How does a binder grip a surface where acidic side chains sit among prolines, leucines and aromatic rings? Covering nonpolar groups is generally favorable, but any carboxylate or backbone amide taken out of water needs a new polar partner. That is the problem posed by this site on a glutaredoxin-related protein from Peptostreptococcus.

Target sequence: MKKLYGSYLCPDCLPAIEFLENNNIDFEFVNITDSISSLKEFLYLRDNEAAFDNIKKENFVGIPCLVDNGKIYFQEEILNNEL

The binder is a nanobody that starts as: EVQLVESGGGVVQPGGSLRLSCAASGFTYDNYVDHWVRQAPGKGPEWVSSIYSVGGFTLYADSVKGRFTISRDNSKNTLYLQMNSLRPEDTALYYCARTRAGYGYFDRDDVFRYYSSQGTLVTVSS

Modelled complex:
Amino acid sequence: MKKLYGSYLCPDCLPAIEFLENNNIDFEFVNITDSISSLKEFLYLRDNEAAFDNIKKENFVGIPCLVDNGKIYFQEEILNNEL
Amino acid sequence: EVQLVESGGGVVQPGGSLRLSCAASGFTYDNYVDHWVRQAPGKGPEWVSSIYSVGGFTLYADSVKGRFTISRDNSKNTLYLQMNSLRPEDTALYYCARTRAGYGYFDRDDVFRYYSSQGTLVTVSS
């Protein structure tokens, strides 16, 4: 199951959600602003994956972030269907 | 030097239409969001609409949904706002802004920090 880490408070996440739904791609949405548990799940990923190194340096949150079978995709990759 | 130049404002009657333009130049990043923000006399800035450079996803404030349409012409690097069914409360100075996108730093309440020009005045009056 694909997991999309994001938040409805983050407008960058909305295009990704819409794209996945419109293309009938099944995913679980992990809303990182909905609970401390969901936030911690995302932070474990963000703090342990090199894909976030430059994102952290630029003070970005790192969402939307789609995880599928160990691979990490950000918004542009999702919208360009590079899954 | 980055620039955003608005145009297309004017005086219209309630129920009328206007199309605003915003020409952008000098930006070096390709994944961005273009925004329209407005400021009515004596009020703080209000976010109106946004459009993403990748995928063309659009967002609208509830106050303008169904009446305003944001669009872009990528070949001209130009942002548009088609305003229909205009109301007196739409009277404002309209600004455009561009922010980076894709990694979760965009905050609609902070878009007004990226104004780069004088804006274009829209007056809706009978």

All structures and binding effects here are computed, and none of these nanobodies has been made or assayed. Numbering runs sequentially along each chain and follows no antibody scheme. Residues belong to the nanobody unless marked as the target's. Each mutant is built from and compared with the parent, the best design so far.

Q: What happens when Arg100Lys, Tyr103Phe, Tyr105Gly and Phe112Trp are made together in CDR3, the third binding loop?

A: The combination is expected to enhance affinity, and it becomes the parent. Phe103 keeps the tyrosine's contacts with target Ile55, Phe60 and Phe74, so the hydroxyl seems dispensable. In this model, Lys100 lacks the arginine's salt bridge to target Glu58 and its contact with target Phe60. Gly105 only grazes that ring, where Tyr105 lies against it, and neither residue at 112 engages the target steadily. Gly104 gains a backbone hydrogen bond to target Val61, which may reflect a better-seated loop, but this mutant cannot show which mutation helps.

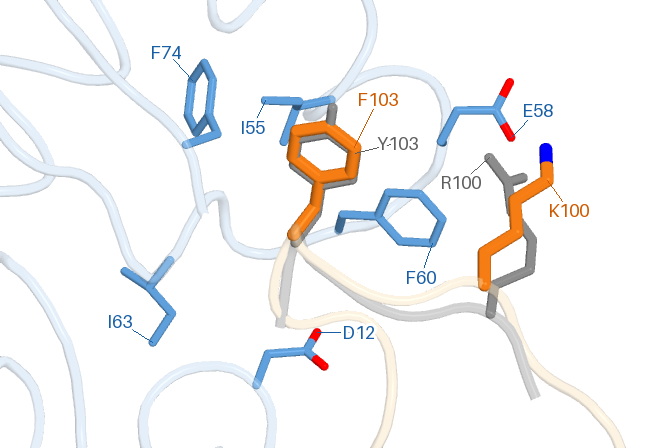
Tyr103Phe and Arg100Lys, with old side chains in gray, new ones in orange, and target residues including Asp12, Glu58, Phe60 and Phe74 in blue. The close-ups each come from a single predicted structure, whose polar contacts are dashed; some don't hold up in repeat predictions, and the text doesn't count them.

Q: How does a mutant combining Val54Lys in CDR2 with Ala101Phe, Gly105Lys and Arg108Leu in CDR3 fare?

A: It is expected to reduce affinity sharply. In the parent, Val54 rests on target Leu79 and Arg108 on target Pro11, while Ala101 and Gly105 skim target Asp12. The mutant cannot be placed reliably on the target, so its contacts are unknown. Crowding at the two small positions is one possible cause.

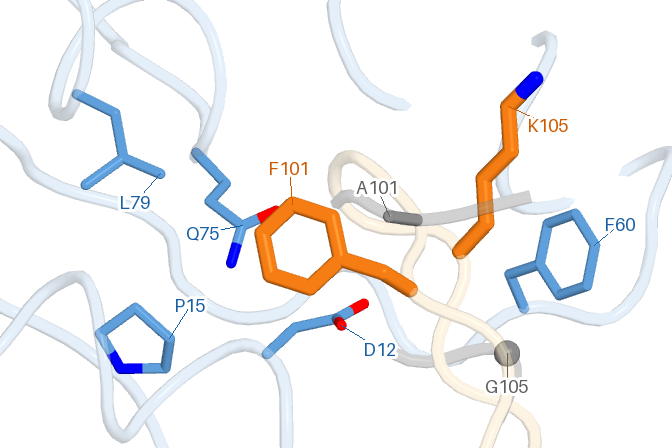
Ala101Phe and Gly105Lys, shown with target Asp12, Pro15, Phe60, Gln75 and Leu79.

Q: Phe57Ile exchanges a CDR2 ring for a branched aliphatic side chain. What follows?

A: Reduced affinity is expected. Phe57 spans Leu14, Pro15 and Glu18 on a target helix, whereas isoleucine reaches only the proline. Tyr52 picks up a contact with target Pro11, but that apparently does not make up for the ring's broad coverage.

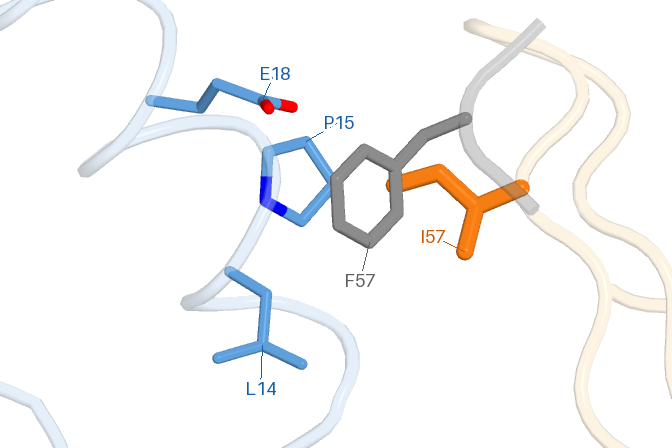
Phe57Ile beside target Leu14, Pro15 and Glu18.

Q: What is the effect of Gly102Arg in CDR3?

A: A large reduction in affinity is expected. Gly102 hydrogen-bonds to target Asp12 through its backbone. Arginine could in principle pair with that acid, yet no dependable model of the complex emerges. The loop probably needs glycine's small size or its unusual backbone angles here.

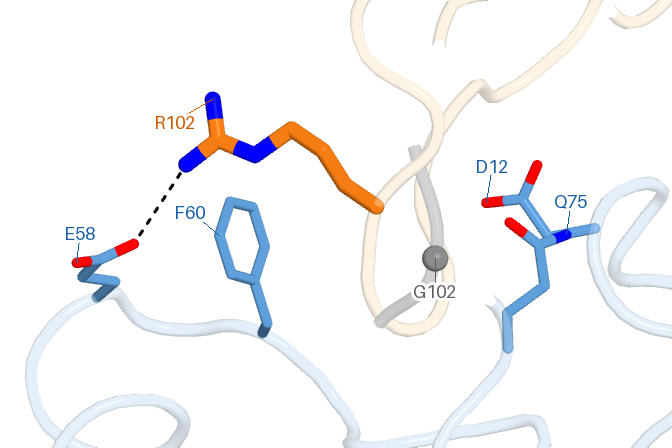
Gly102Arg with target Asp12, Glu58, Phe60 and Gln75.

Q: How does Tyr52Gln, which puts an amide in place of a CDR2 phenol, compare with the parent?

A: It is expected to reduce affinity. Tyr52 hydrogen-bonds to the side chain of target Asp12 and the backbone of target Pro11 and Asp12, while pressing against target Asp12 and Pro15. Glutamine makes only glancing contacts, and Arg108 also loses target Pro11. The rigid ring likely serves both to cover the helix and to aim the hydroxyl.

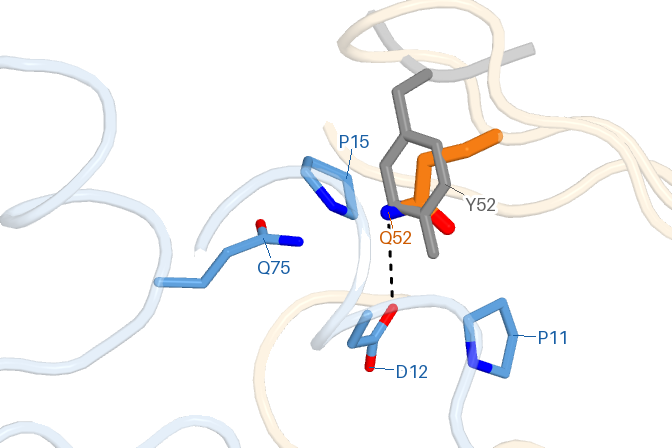
Tyr52Gln near target Pro11, Asp12, Pro15 and Gln75.

Q: What does adding a hydroxyl through Phe57Tyr do?

A: Predicted affinity is essentially unchanged, and the parent keeps Phe57. Tyrosine still covers target Leu14 and Pro15, though no longer target Glu18. This suggests that the two nonpolar residues are the ring's more important partners.

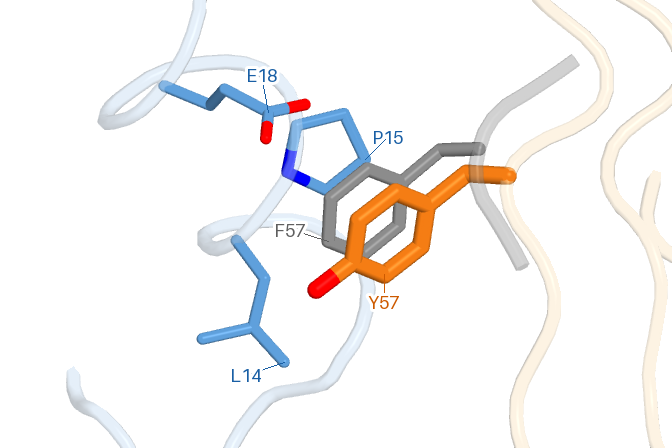
Phe57Tyr alongside target Leu14, Pro15 and Glu18.

Q: What comes of combining Tyr52Gly, Gly102Phe, Phe103Leu and Gly105Arg?

A: Together they are expected to reduce affinity greatly. No credible bound arrangement is found. In the parent, all four positions lie by target Asp12, and Phe103 also meets the target's nonpolar patch. Removing two rings while enlarging two glycines could disrupt that region in several ways, which this mutant cannot separate.

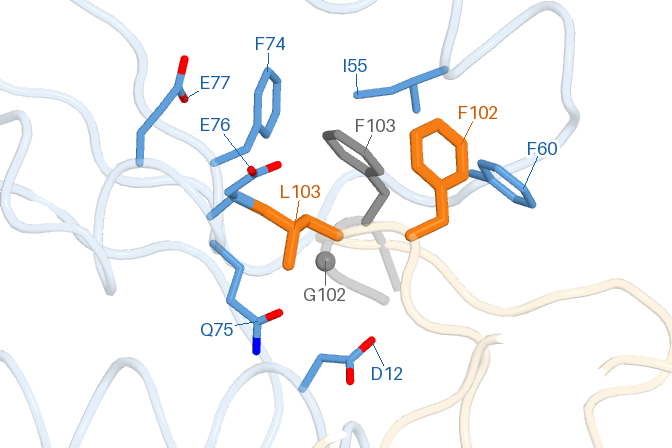
Phe103Leu and Gly102Phe with target residues including Asp12, Ile55, Phe60 and Phe74.

Q: Asp30Ser removes a charge from CDR1. What is the result?

A: Affinity is expected to be enhanced, and Ser30 is carried forward. Asp30 has no lasting contact with the target, and serine only brushes target Glu76. So light a touch explains little, and relief of repulsion between two nearby acids is the likelier reason.

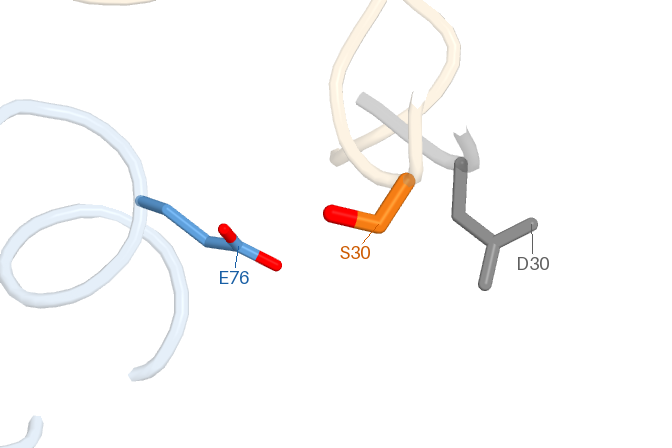
Asp30Ser next to target Glu76.

Q: How does the new parent respond to Lys100Tyr?

A: The mutation is expected to reduce affinity substantially. In the model of this parent, Lys100 does form a salt bridge with target Glu58 and lies along target Phe60. Tyrosine holds neither contact, and Phe103 loses a backbone hydrogen bond to target Ile63. A flexible hydrocarbon chain with a positive tip seems well matched to a ring beside an acid.

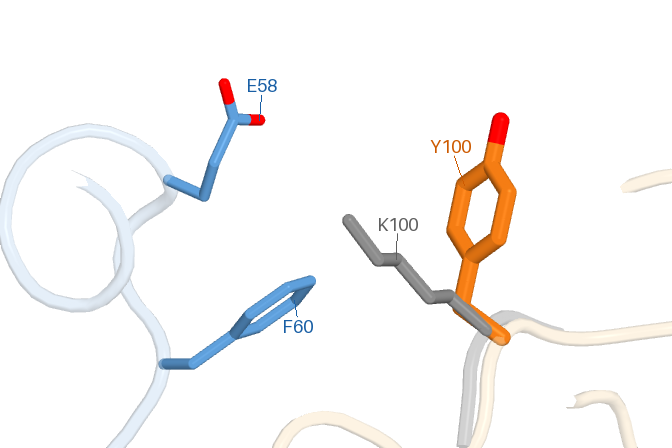
Lys100Tyr with target Glu58 and Phe60.

Q: What happens when Phe57Arg brings a positive charge to CDR2?

A: Expected affinity falls steeply. Arginine forms a salt bridge with target Glu18 but gives up the ring's packing on that helix. Elsewhere, Asn31, Tyr52 and Val54 lose their contacts with target Glu76, Pro15 and Leu79, respectively. An ion pair, which must compete with water, appears to be a poor trade for that much close packing.

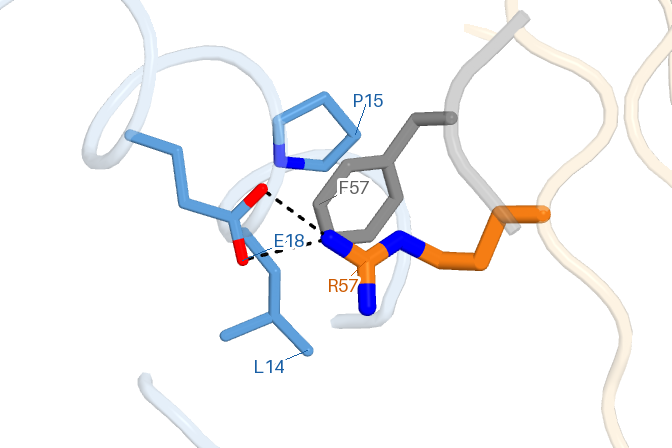
Phe57Arg by target Leu14, Pro15 and Glu18.

Q: What does Ser30Ile, a larger and nonpolar choice in CDR1, do?

A: It is expected to reduce affinity. Serine's light touch on target Glu76 disappears, as does the contact between neighboring Asn31 and the same glutamate. Isoleucine is uncharged too, so serine's small size or polarity probably counts as well.

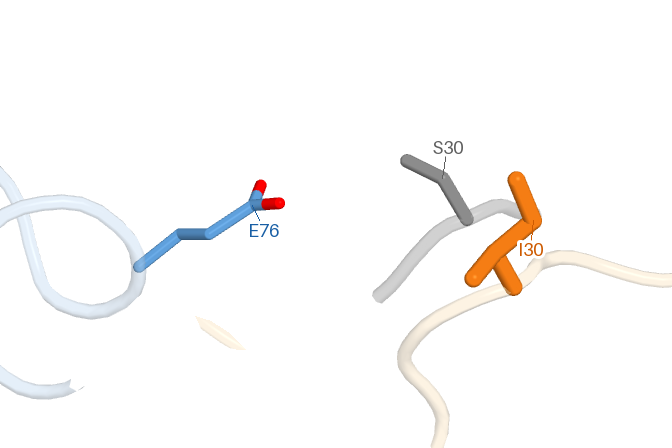
Ser30Ile near target Glu76.

Q: Gly105Tyr restores a residue of the starting CDR3. How does it fare?

A: The reversion is expected to reduce affinity. Tyrosine again lies against target Phe60, which glycine scarcely reaches. However, Phe103 loses its backbone hydrogen bond to target Ile63, and Phe106 its contact with target Asp12. The added ring seems to disturb the loop's fit, which suggests that Tyr105Gly contributes to the first mutant's gain.

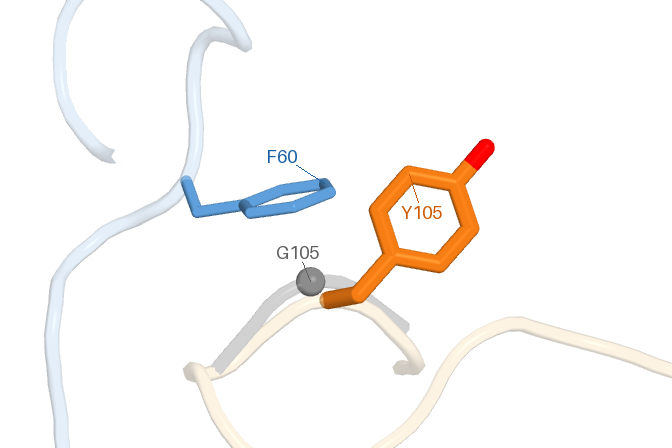
Gly105Tyr beside target Phe60.

Q: What is the outcome of Val54Asp in CDR2?

A: Lower affinity is predicted. Valine's nonpolar contact with target Leu79 gives way to a carboxylate close to target Glu76, where the like charges presumably repel. Asn31 and Phe106 also slip away from target Glu76 and Asp12, respectively.

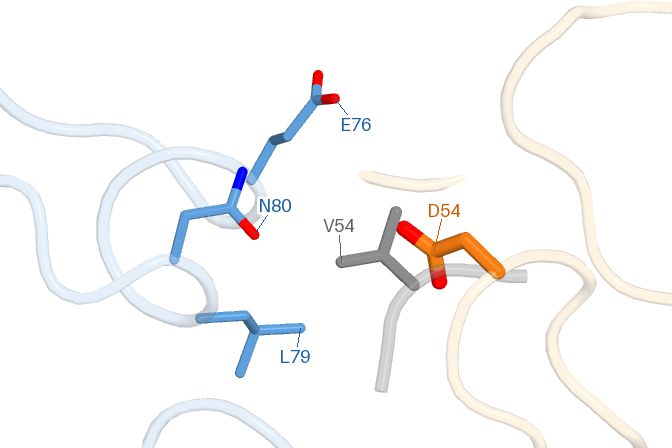
Val54Asp with target Glu76, Leu79 and Asn80.

Q: How do Tyr52His, Phe57Val, Lys100Gln and Arg108Leu perform together?

A: They are expected to reduce affinity markedly. His52 keeps a hydrogen bond to the backbone of target Pro11 but none to target Asp12. Val57 reaches only target Pro15, and Gln100 loses the salt bridge to target Glu58. Leu108 preserves the contact with target Pro11, and Leu59 gains one with target Leu14. Several losses probably add up, though their shares are unknown.

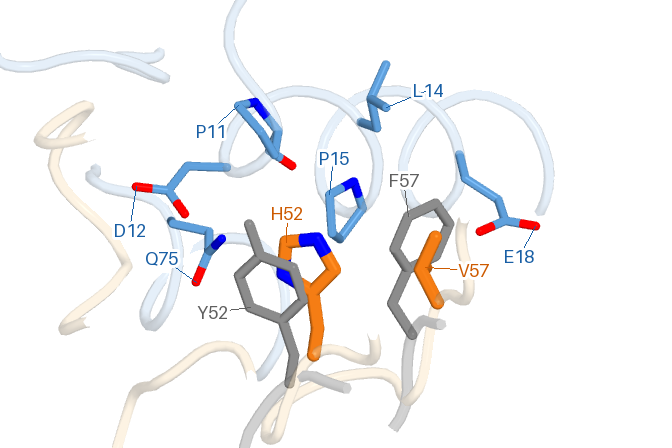
Tyr52His and Phe57Val with target residues including Pro11, Asp12, Leu14 and Pro15.

Q: What does Arg108Leu do by itself?

A: This mutation is expected to enhance affinity, and it joins the parent. Both side chains rest on target Pro11, and Asn31 loses its contact with target Glu76, so the contacts do not explain the gain. Leucine may cover the nonpolar proline without the cost of drawing a charge out of water. Its presence in two poorly performing combinations shows how companions can mask a useful mutation.

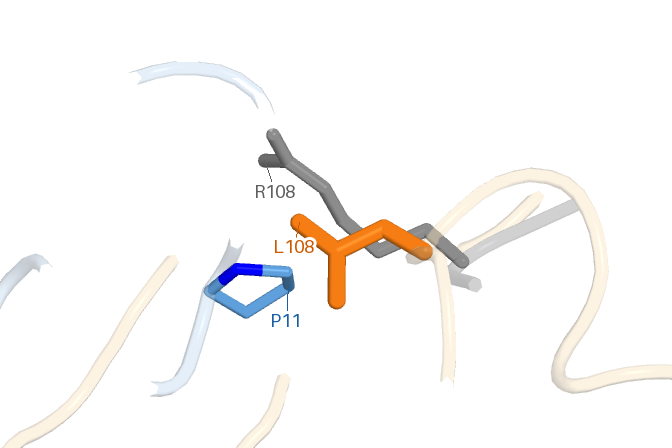
Arg108Leu next to target Pro11.

Q: What follows from Ala101His in CDR3?

A: Affinity is expected to be greatly reduced. Alanine just grazes target Asp12, and with histidine the complex cannot be modelled with confidence. Position 101 adjoins the stretch of backbone that hydrogen-bonds to the target, so a ring here may push that stretch out of place.

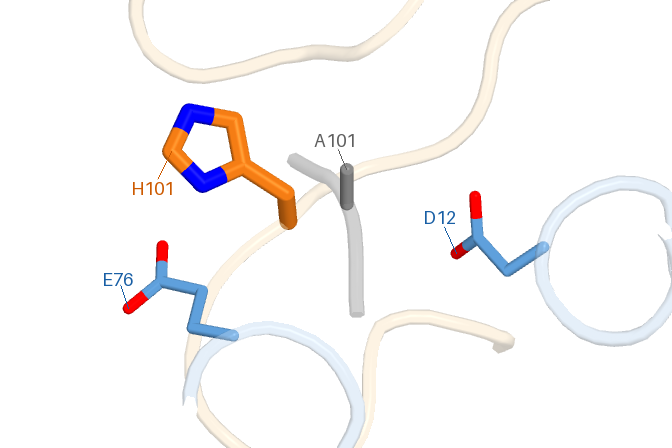
Ala101His shown with target Asp12 and Glu76.

Q: Val54Ala shortens a CDR2 side chain. What is its effect?

A: It is expected to reduce affinity severely. Valine reaches target Leu79, while alanine makes no sustained contact. The loss of that nonpolar packing is the likely cause, although the contacts do not explain why the penalty is larger than for aspartate.

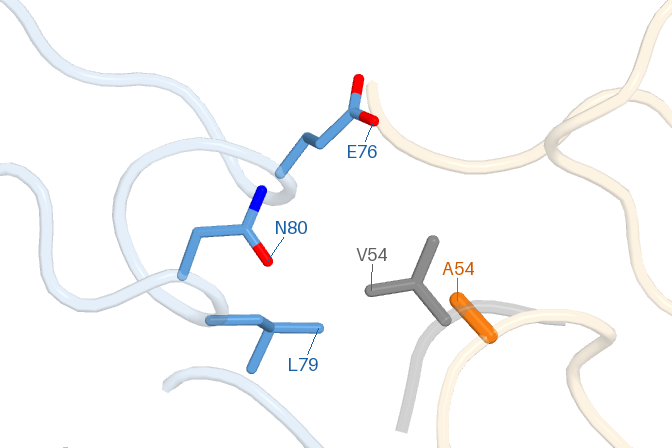
Val54Ala near target Glu76, Leu79 and Asn80.

Q: How does Phe103His, an exchange of rings in CDR3, compare with the parent?

A: A reduction in affinity is expected. Histidine still meets target Ile55, Phe60 and Phe74, and its backbone still bonds to target Asp12, Val61 and Gly62, but the hydrogen bond to target Ile63 is gone. A smaller, more polar ring probably suits this greasy patch less well.

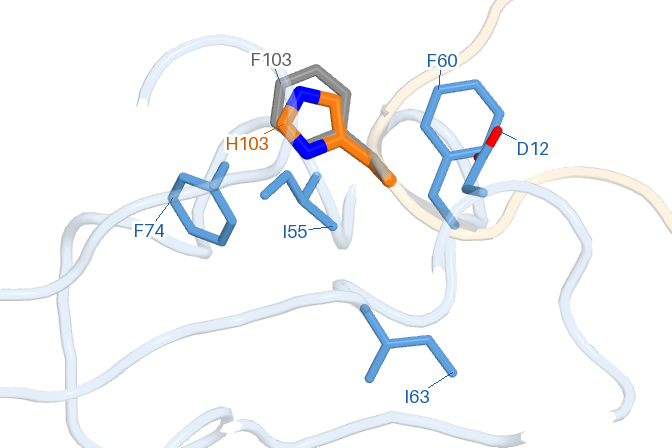
Phe103His among target Asp12, Ile55, Phe60, Ile63 and Phe74.

Q: What happens with Val54Asn, Phe103His, Gly105Lys and Asp107Trp in one mutant?

A: The set is expected to reduce affinity strongly. Where Asp107 only brushes target Leu9, tryptophan spreads over a patch including target Leu9, Cys10 and Ile63, and Lys105 settles on target Phe60. But Asn54 loses target Leu79, His103 and Gly104 lose backbone bonds to target Ile63 and Val61, respectively, and Asn31 loses its hydrogen bond to target Gln75. The new contacts apparently cannot offset these losses, though Asp107Trp alone remains untested.

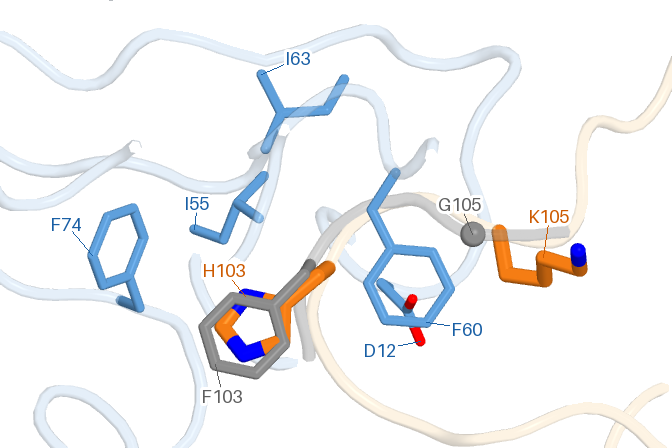
Phe103His and Gly105Lys with target Asp12, Ile55, Phe60, Ile63 and Phe74.

The best design overall carries Asp30Ser, Arg100Lys, Tyr103Phe, Tyr105Gly, Arg108Leu and Phe112Trp. Its interface is modelled with confidence, and its expected affinity is far above that of the starting nanobody.

Final sequence: EVQLVESGGGVVQPGGSLRLSCAASGFTYSNYVDHWVRQAPGKGPEWVSSIYSVGGFTLYADSVKGRFTISRDNSKNTLYLQMNSLRPEDTALYYCARTKAGFGGFDLDDVWRYYSSQGTLVTVSS

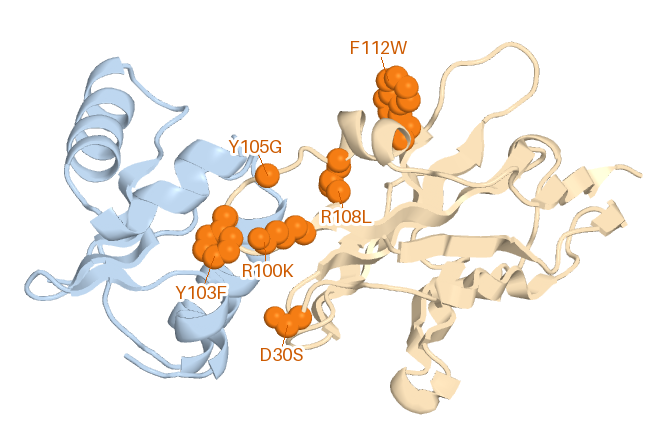
The final complex, with the target in pale blue, the nanobody in pale orange and side chains that differ from the start as orange spheres.

The predictions favor a binder whose backbone at 102 to 104 hydrogen-bonds to target Asp12 and to the target's main chain from Val61 to Ile63. That stretch does best with phenylalanine at 103, facing target Ile55, Phe60 and Phe74, and with small neighbors: alanine at 101 and glycine at 102 and 105. A flexible, positive side chain at 100 suits target Glu58 and Phe60.

In CDR2, they favor tyrosine at 52 for target Pro11 and Asp12, valine at 54 for target Leu79, and an aromatic ring at 57 over target Leu14 and Pro15. Nonpolar leucine at 108 and small, neutral serine at 30 add to the predicted affinity. They disfavor acids near target Glu76, bulk at the small CDR3 positions, shortened nonpolar side chains in CDR2, and new contacts that come at the expense of existing packing or backbone hydrogen bonds.